Fitting a minibinder to a bacterial YbhB/YbcL family protein

This site asks a binder to accommodate charged and oily surfaces side by side. The target, a YbhB/YbcL family Raf kinase inhibitor-like protein, offers neighbouring loop arginines close to a patch of aliphatic and aromatic side chains. All structures and binding effects here came from prediction, with none measured in a laboratory.

Target sequence: MELKSSAFANVKPIPTKHANTGVSGGQNVSIPLEWSDTPAETKSFALAIVDRHPIANNWVHWFVINIPPTTTMLAEGASRTNKMPPSAKELSNTFGSLGYGGPQPPRRSGPHDYEVTLYALNVDNLSLGANTSLSAFEKAIAGKVLASAKMVGTFER

Starting binder, 68 residues: SLSVRELNALAERAIAAGRPGEAEDYFDEIVDAMTDPKKRRAVLQAMHKNPTDLNAVVEVVRILLAQD

Folding the sequences together gives this model.
């Protein structure tokens, strides 16, 4: 299973328009994603974007569950719009909003690694509330993952 | 040069005056002035956790200063 973005290559900077509004030039536009070579048995996908910098304490920037198995991409700016796939559910990010919250790392903290993970699941539905934590999400998918793919975008201000 | 305590008081005044950009600049100076790596990281963590509630960052700095 392969995960890509048309906005940035793996371990390359995320364009500023995808940063949060507190960043100069940030527009909080969700990143475009596309994936391929998924398991035939896939019944749904889940997506998580997590800041892995030590000061971020695994800050969640995007949580999406119940993405249909026929879905192969998320459009640029899809978050909180009708461009999200049918049945897909956006959960709260750690900023406290539903959907995508872009990078807003402090100056002086160096580059942050934003780990994008796509999970192919053997279930068609996860019953998770909007305020599900990262650890609760990980417990809910344990034993249900057919495959996963990761890429990293960087950001620093 | 200003001390961390003086910079933090200036940050608090800037927030109260509706000038959060100045407060962020004072926090950058606080981070640059802190020599203890654990305290420096704690200020950066507070800034990350509180992107709009800058008074929360002022309070973290106060707590760290009281630990001396």
């Amino acid at each position: 299973m392969e995960l890509k973005s048309s906005a940035f290559a793996n371990v390359k900077p995320i364009p500023t328009k995808h940063a949060n509004t507190g960043v100069s030039g940030g527009q909080n536009v969700s990143i475009p994603l596309e994936w391929s070579d998924t398991p035939a048995e896939t019944k749904s996908f889940a997506l998580a974007i997590v800041d892995r910098h030590p000061i971020a304490n695994n800050w969640v920037h995007w949580f999406v569950i119940n993405i249909p198995p026929t879905t192969t991409m998320l459009a640029e700016g899809a978050s909180r719009t009708n461009k999200m796939p049918p049945s897909a559910k956006e959960l709260s990010n750690t900023f406290g909003s539903l959907g995508y919250g872009g990078p807003q790392p402090p100056r002086r903290s160096g580059p942050h690694d934003y780990e994008v993970t796509l999970y192919a699941l053997n279930v068609d539905n996860l019953s998770l509330g909007a305020n599900t934590s990262l650890s609760a999400f990980e417990k809910a998918i344990a034993g249900k993952v057919l495959a996963s793919a990761k890429m990293v975008g960087t950001f620093e201000r | 040069s200003l001390s961390v305590r003086e910079l933090n008081a200036l940050a608090e005044r800037a927030i109260a005056a509706g000038r959060p950009g100045e407060a962020e600049d004072y926090f950058d100076e606080i981070v640059d002035a802190m020599t203890d790596p654990k305290k420096r990281r704690a200020v950066l963590q507070a800034m990350h956790k509180n992107p709009t509630d800058l008074n929360a960052v002022v309070e973290v700095v106060r707590i760290l200063l009281a630990q001396d």

The binder's second helix faced target R107 and R108, while its third helix and the following loop lay along target I55, W59, F95 and P106. The starting design served as the current lead.

The first design combined D28S, D32F and H48F. Both aspartates had formed salt bridges to the target's arginine pair, while H48 hydrogen-bonded to target D51 and rested against I55, A56, W59 and P106. Computed binding went down. The binder shifted pose, with S28 hydrogen-bonding to the target's R107 backbone, F32 against H53, I55 and S109, and F48 against N20, F95 and Q104. Losing several polar anchors at once probably allowed the shift.

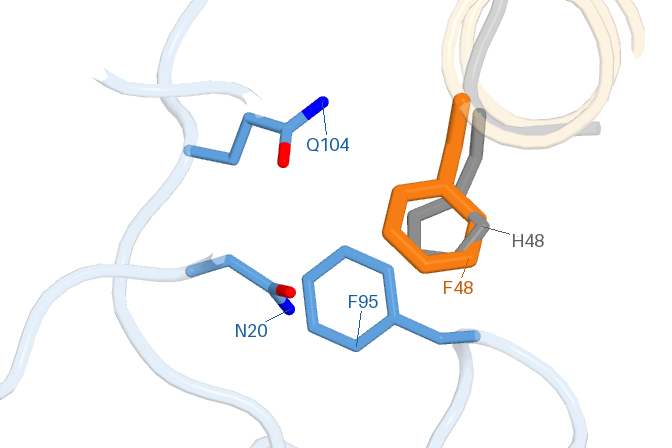
H48F near target N20, F95 and Q104, with the old binder laid onto the new pose, the old side chain gray, the new one orange and target residues blue. Throughout, dashed lines are the polar contacts of just the one model drawn; the text counts only contacts that most of the models share.

Next came F27L, K38R and P51M. Only the loop proline had steady target contact, against F95. Computed binding went up, and this became the current lead. M51 reached target W59, F95 and Q104, while binder K49 largely withdrew from W59. Flexible methionine suits aromatic surfaces and was the likeliest contributor, since L27 and R38 made no steady contact, but it was not tested alone.

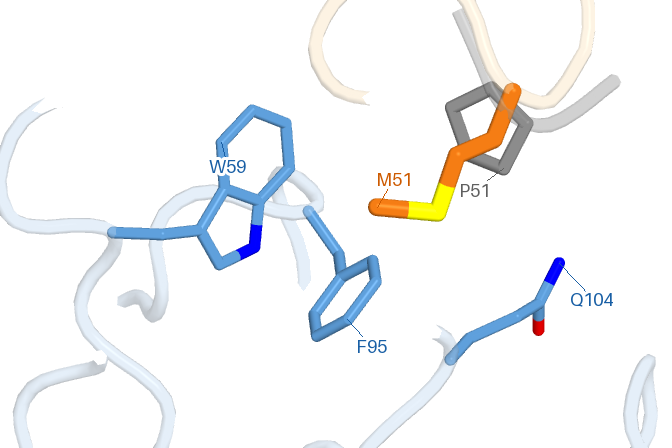
P51M beside target W59, F95 and Q104.

E24M, Q45A and K49E changed a residue resting on target I55 (Q45) and others that only grazed R107 (E24) and W59 (K49). Computed binding fell sharply. No reliable pose emerged, so the cause could not be traced.

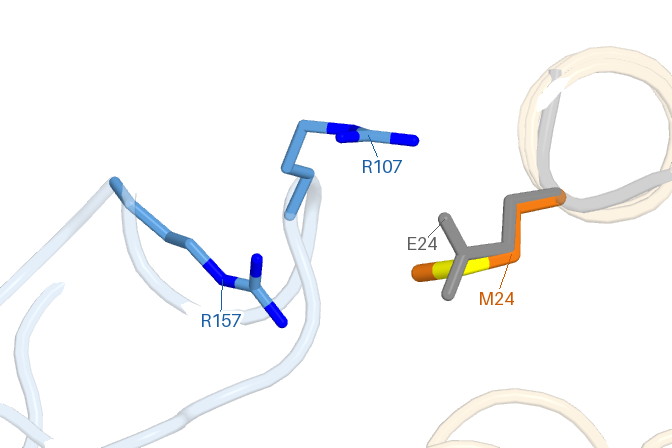
E24M near target R107 and R157, with the variant laid onto the earlier pose.

Q45F alone replaced the third-helix glutamine lying against target I55. Computed binding went down. The ring touched target I55 and N57, and binder E24 gained a salt bridge to R157, so the contacts did not explain the decline.

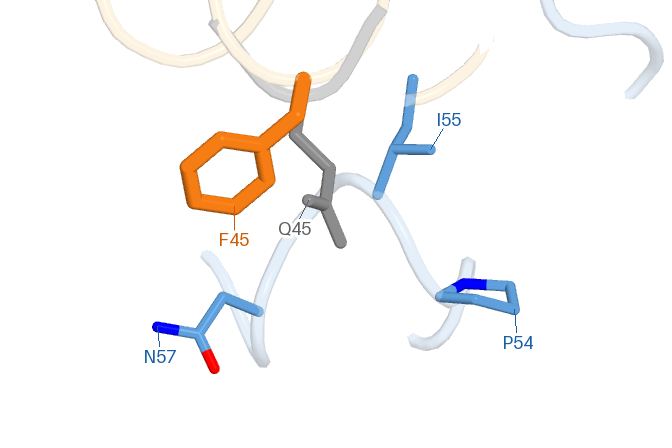
Q45F beside target P54, I55 and N57.

D28E lengthened the acid that lay against target R107 and R108 and paired with their charges. This lowered computed binding. E28 kept those interactions, but binder D25 lost its bridge to R107, perhaps because the longer side chain disturbed the arginine's position.

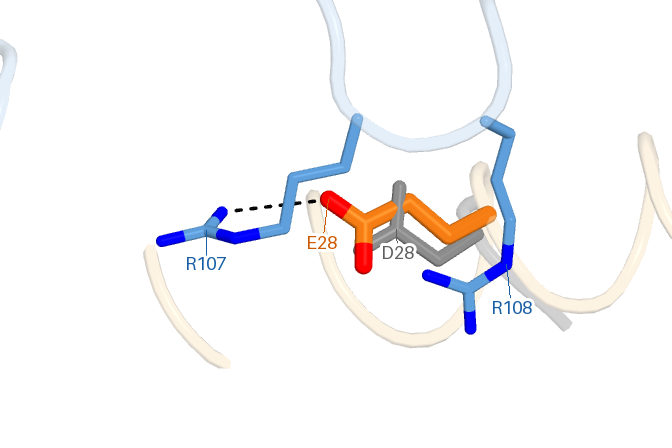
D28E with target R107 and R108.

D28V swapped that same salt-bridging aspartate for a small hydrophobic residue. Computed binding rose, making this the current lead. V28 still lay against both target arginines, and binder E24 gained a bridge to R157. Arginine has a hydrocarbon stem, which valine may have covered without adding charge to an already acidic helix face.

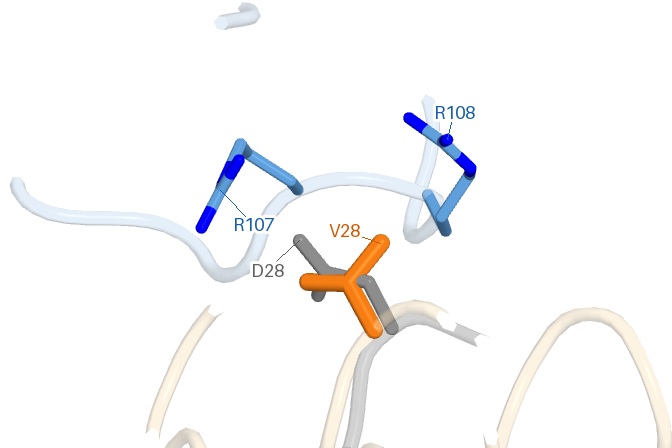
D28V with target R107 and R108.

Q45E put a charge on the side chain touching target I55 while preserving its size. Computed binding held about level, and the current lead stayed. E45 kept the contact, although binder H48 lost its own with I55. Similar shape probably explained the tolerance.

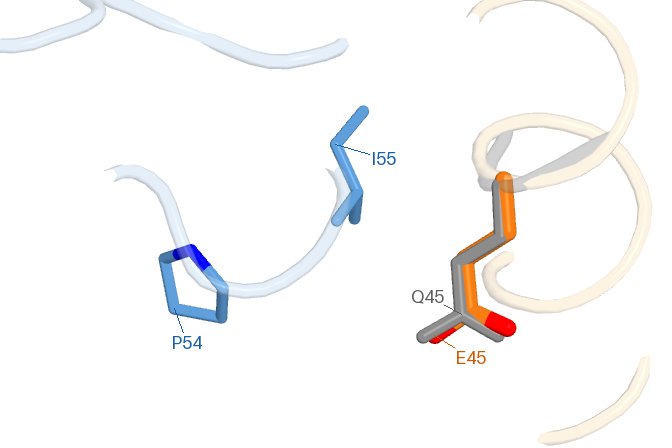
Q45E beside target P54 and I55.

D32L replaced the second-helix aspartate that leaned on target R108 and formed a salt bridge with it. Computed binding dropped steeply. Leucine still touched R108, but the bridge was gone, and binder V31 and L44 both lost contact with that arginine. The acid had probably held R108 where those neighbours could reach it.

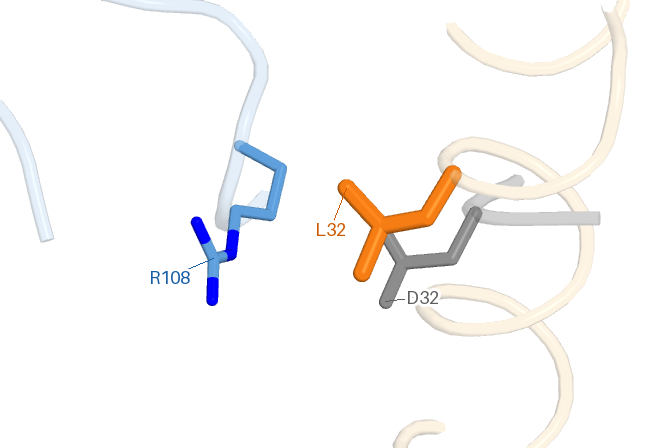
D32L next to target R108.

The following design carried V28D, M51G and T52N. V28 had covered the target arginines, M51 had met W59, F95 and Q104, and T52 had no steady partner. There was a large fall in computed binding. D28 restored its bridges and binder K49 returned to W59, but E24 lost its bridges to R107 and R157. G51 made no steady contact and N52 only brushed Q104. Restoring the less favorable aspartate and uncovering the aromatic patch probably both contributed.

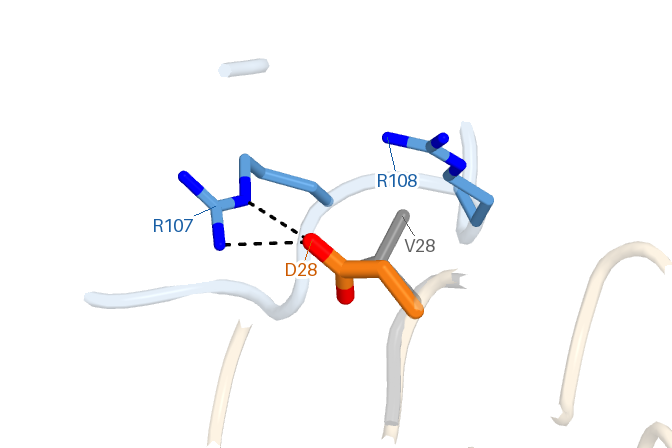
V28D with target R107 and R108.

L44P, Q45R and K49P all lay in the third helix, where L44 contacted target I55, R108 and S109, Q45 touched I55, and K49 skimmed W59. Computed binding went far down, with no dependable pose. Proline lacks the backbone NH used in helical hydrogen bonding, so a disrupted helix was a plausible cause.

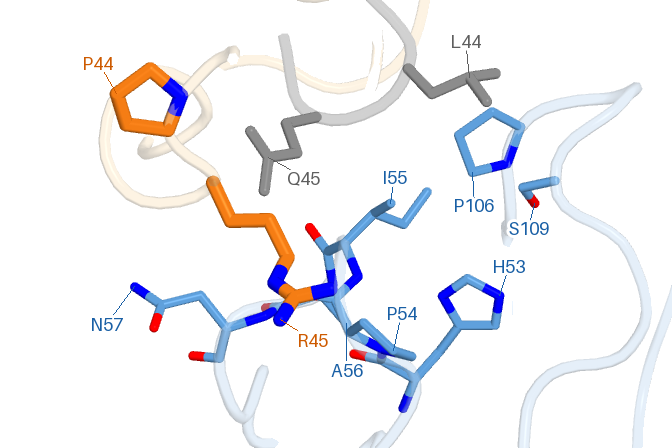
L44P and Q45R near target I55, N57, P106 and S109, with the variant laid onto the earlier pose.

I15V shortened a first-helix residue with no steady target contact. Computed binding was essentially unchanged, and the mutation was not kept. Valine likewise stayed clear of the target.

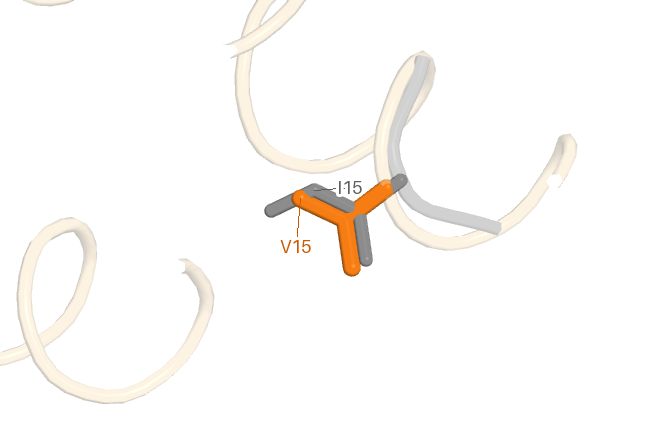
I15V, with no target residue close enough to draw.

E24A removed a glutamate that rested on target R107 and bridged to R107 and R157. Computed binding stayed about the same, as did the current lead. Alanine only grazed R107, suggesting that these bridges were worth little and that the R157 bridge did not explain the gain from D28V.

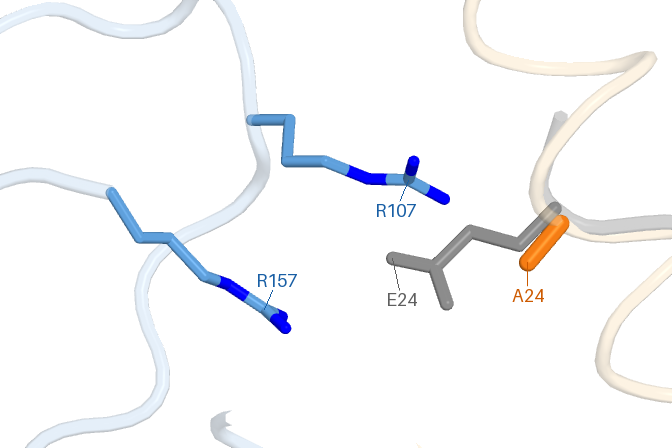
E24A near target R107 and R157.

Then came L44F, M47L and M51F. L44 had sat among target I55, R108 and S109, M47 on P106, and M51 across W59, F95 and Q104. Computed binding declined greatly. F44 traded R108 for P106, L47 stayed on P106, and F51 missed W59. The binder's G21 backbone gained a hydrogen bond to R107, but V31 and D32 no longer lay against R108, and H48 lost its bond to target D51. The bulkier rings may have distorted the fit, though no mutation was isolated.

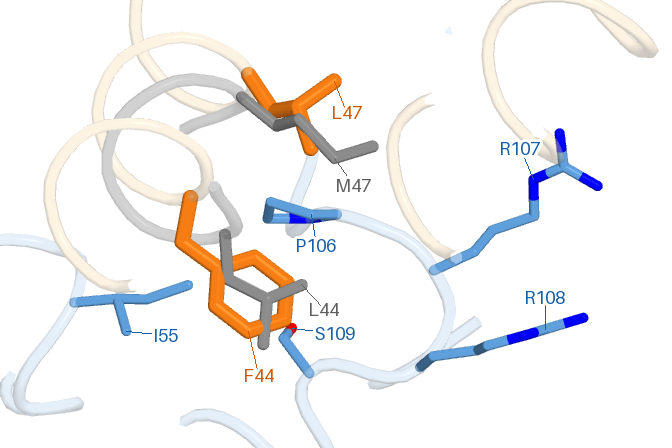
L44F and M47L among target I55, P106, R107, R108 and S109.

D32K, K49R and M51K altered the acid paired with target R108, the lysine skimming W59, and the methionine on the aromatic patch. Computed binding went down heavily, and no trustworthy pose was found. Repulsion between K32 and R108 was a reasonable suspect, as was placing a charge at binder position 51.

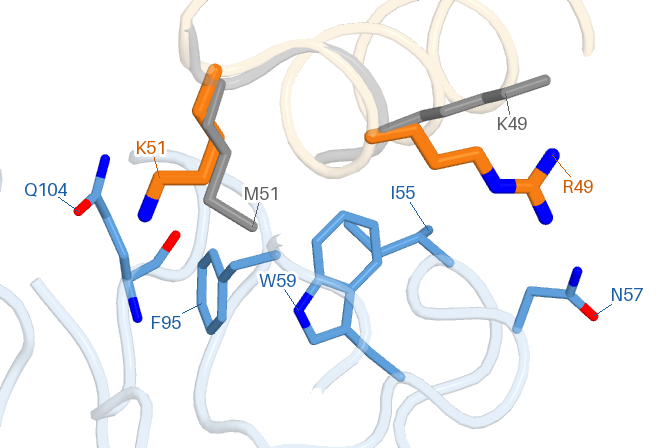
M51K and K49R near target I55, W59, F95 and Q104, with the variant laid onto the earlier pose.

L44Q introduced a polar side chain where leucine met target I55, R108 and S109. On its own, it sent computed binding far down. Q44 kept I55 and S109 and hydrogen-bonded to the R108 backbone, but neither it nor binder V31 nestled against that arginine any longer. The hydrogen bond apparently could not repay the lost hydrophobic fit.

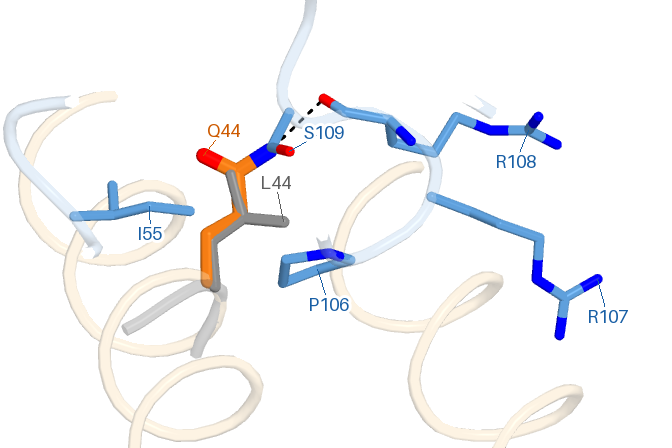
L44Q among target I55, P106, R107, R108 and S109.

E24S, V31S and Q45H replaced the binder's partners for target R107 and R157, for R108, and for I55, respectively. Computed binding fell a long way, leaving no credible pose. Since E24 had been dispensable, V31S or Q45H seemed the likelier cause, but neither was tested separately.

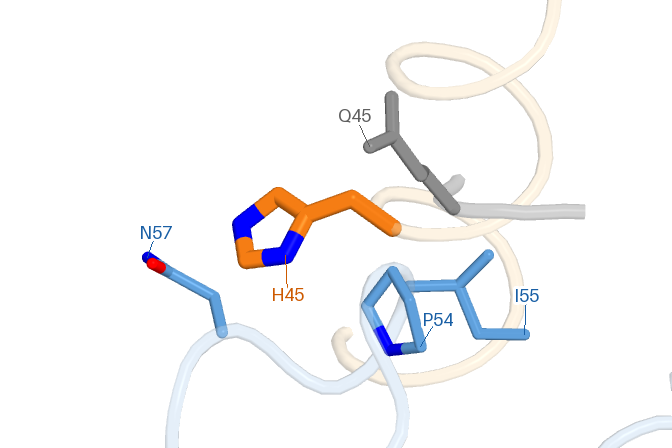
Q45H beside target P54, I55 and N57.

The best design overall carried F27L, D28V, K38R and P51M. Its computed binding was far above the start's, and its interface was predicted with confidence.

Final binder: SLSVRELNALAERAIAAGRPGEAEDYLVEIVDAMTDPRKRRAVLQAMHKNMTDLNAVVEVVRILLAQD

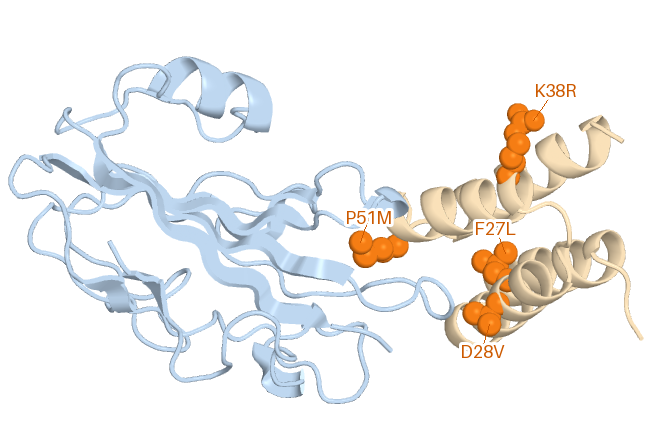
The final complex, with the target pale blue, the binder pale orange and side chains that differ from the start as orange spheres.

For this target, the predictions favored surrounding R108 with an acid at binder position 32 and aliphatic side chains at 28, 31 and 44. Single mutations supported D32, V28 and L44 most directly. Along the neighbouring patch, the best model placed M47 on target P106, H48 hydrogen-bonded to target D51, and flexible M51 across W59, F95 and Q104, although these positions were only varied in combinations. Binder D25 paired with R107, position 24 could do without its acid, and position 45 accepted glutamine or glutamate.

The predictions argued against an acid at 28, removing the charge at 32, a polar residue at 44, an aromatic ring at 45 and, less directly, prolines in the third helix. An available salt bridge was not always worth making, since position 28 did better with valine against the same arginines.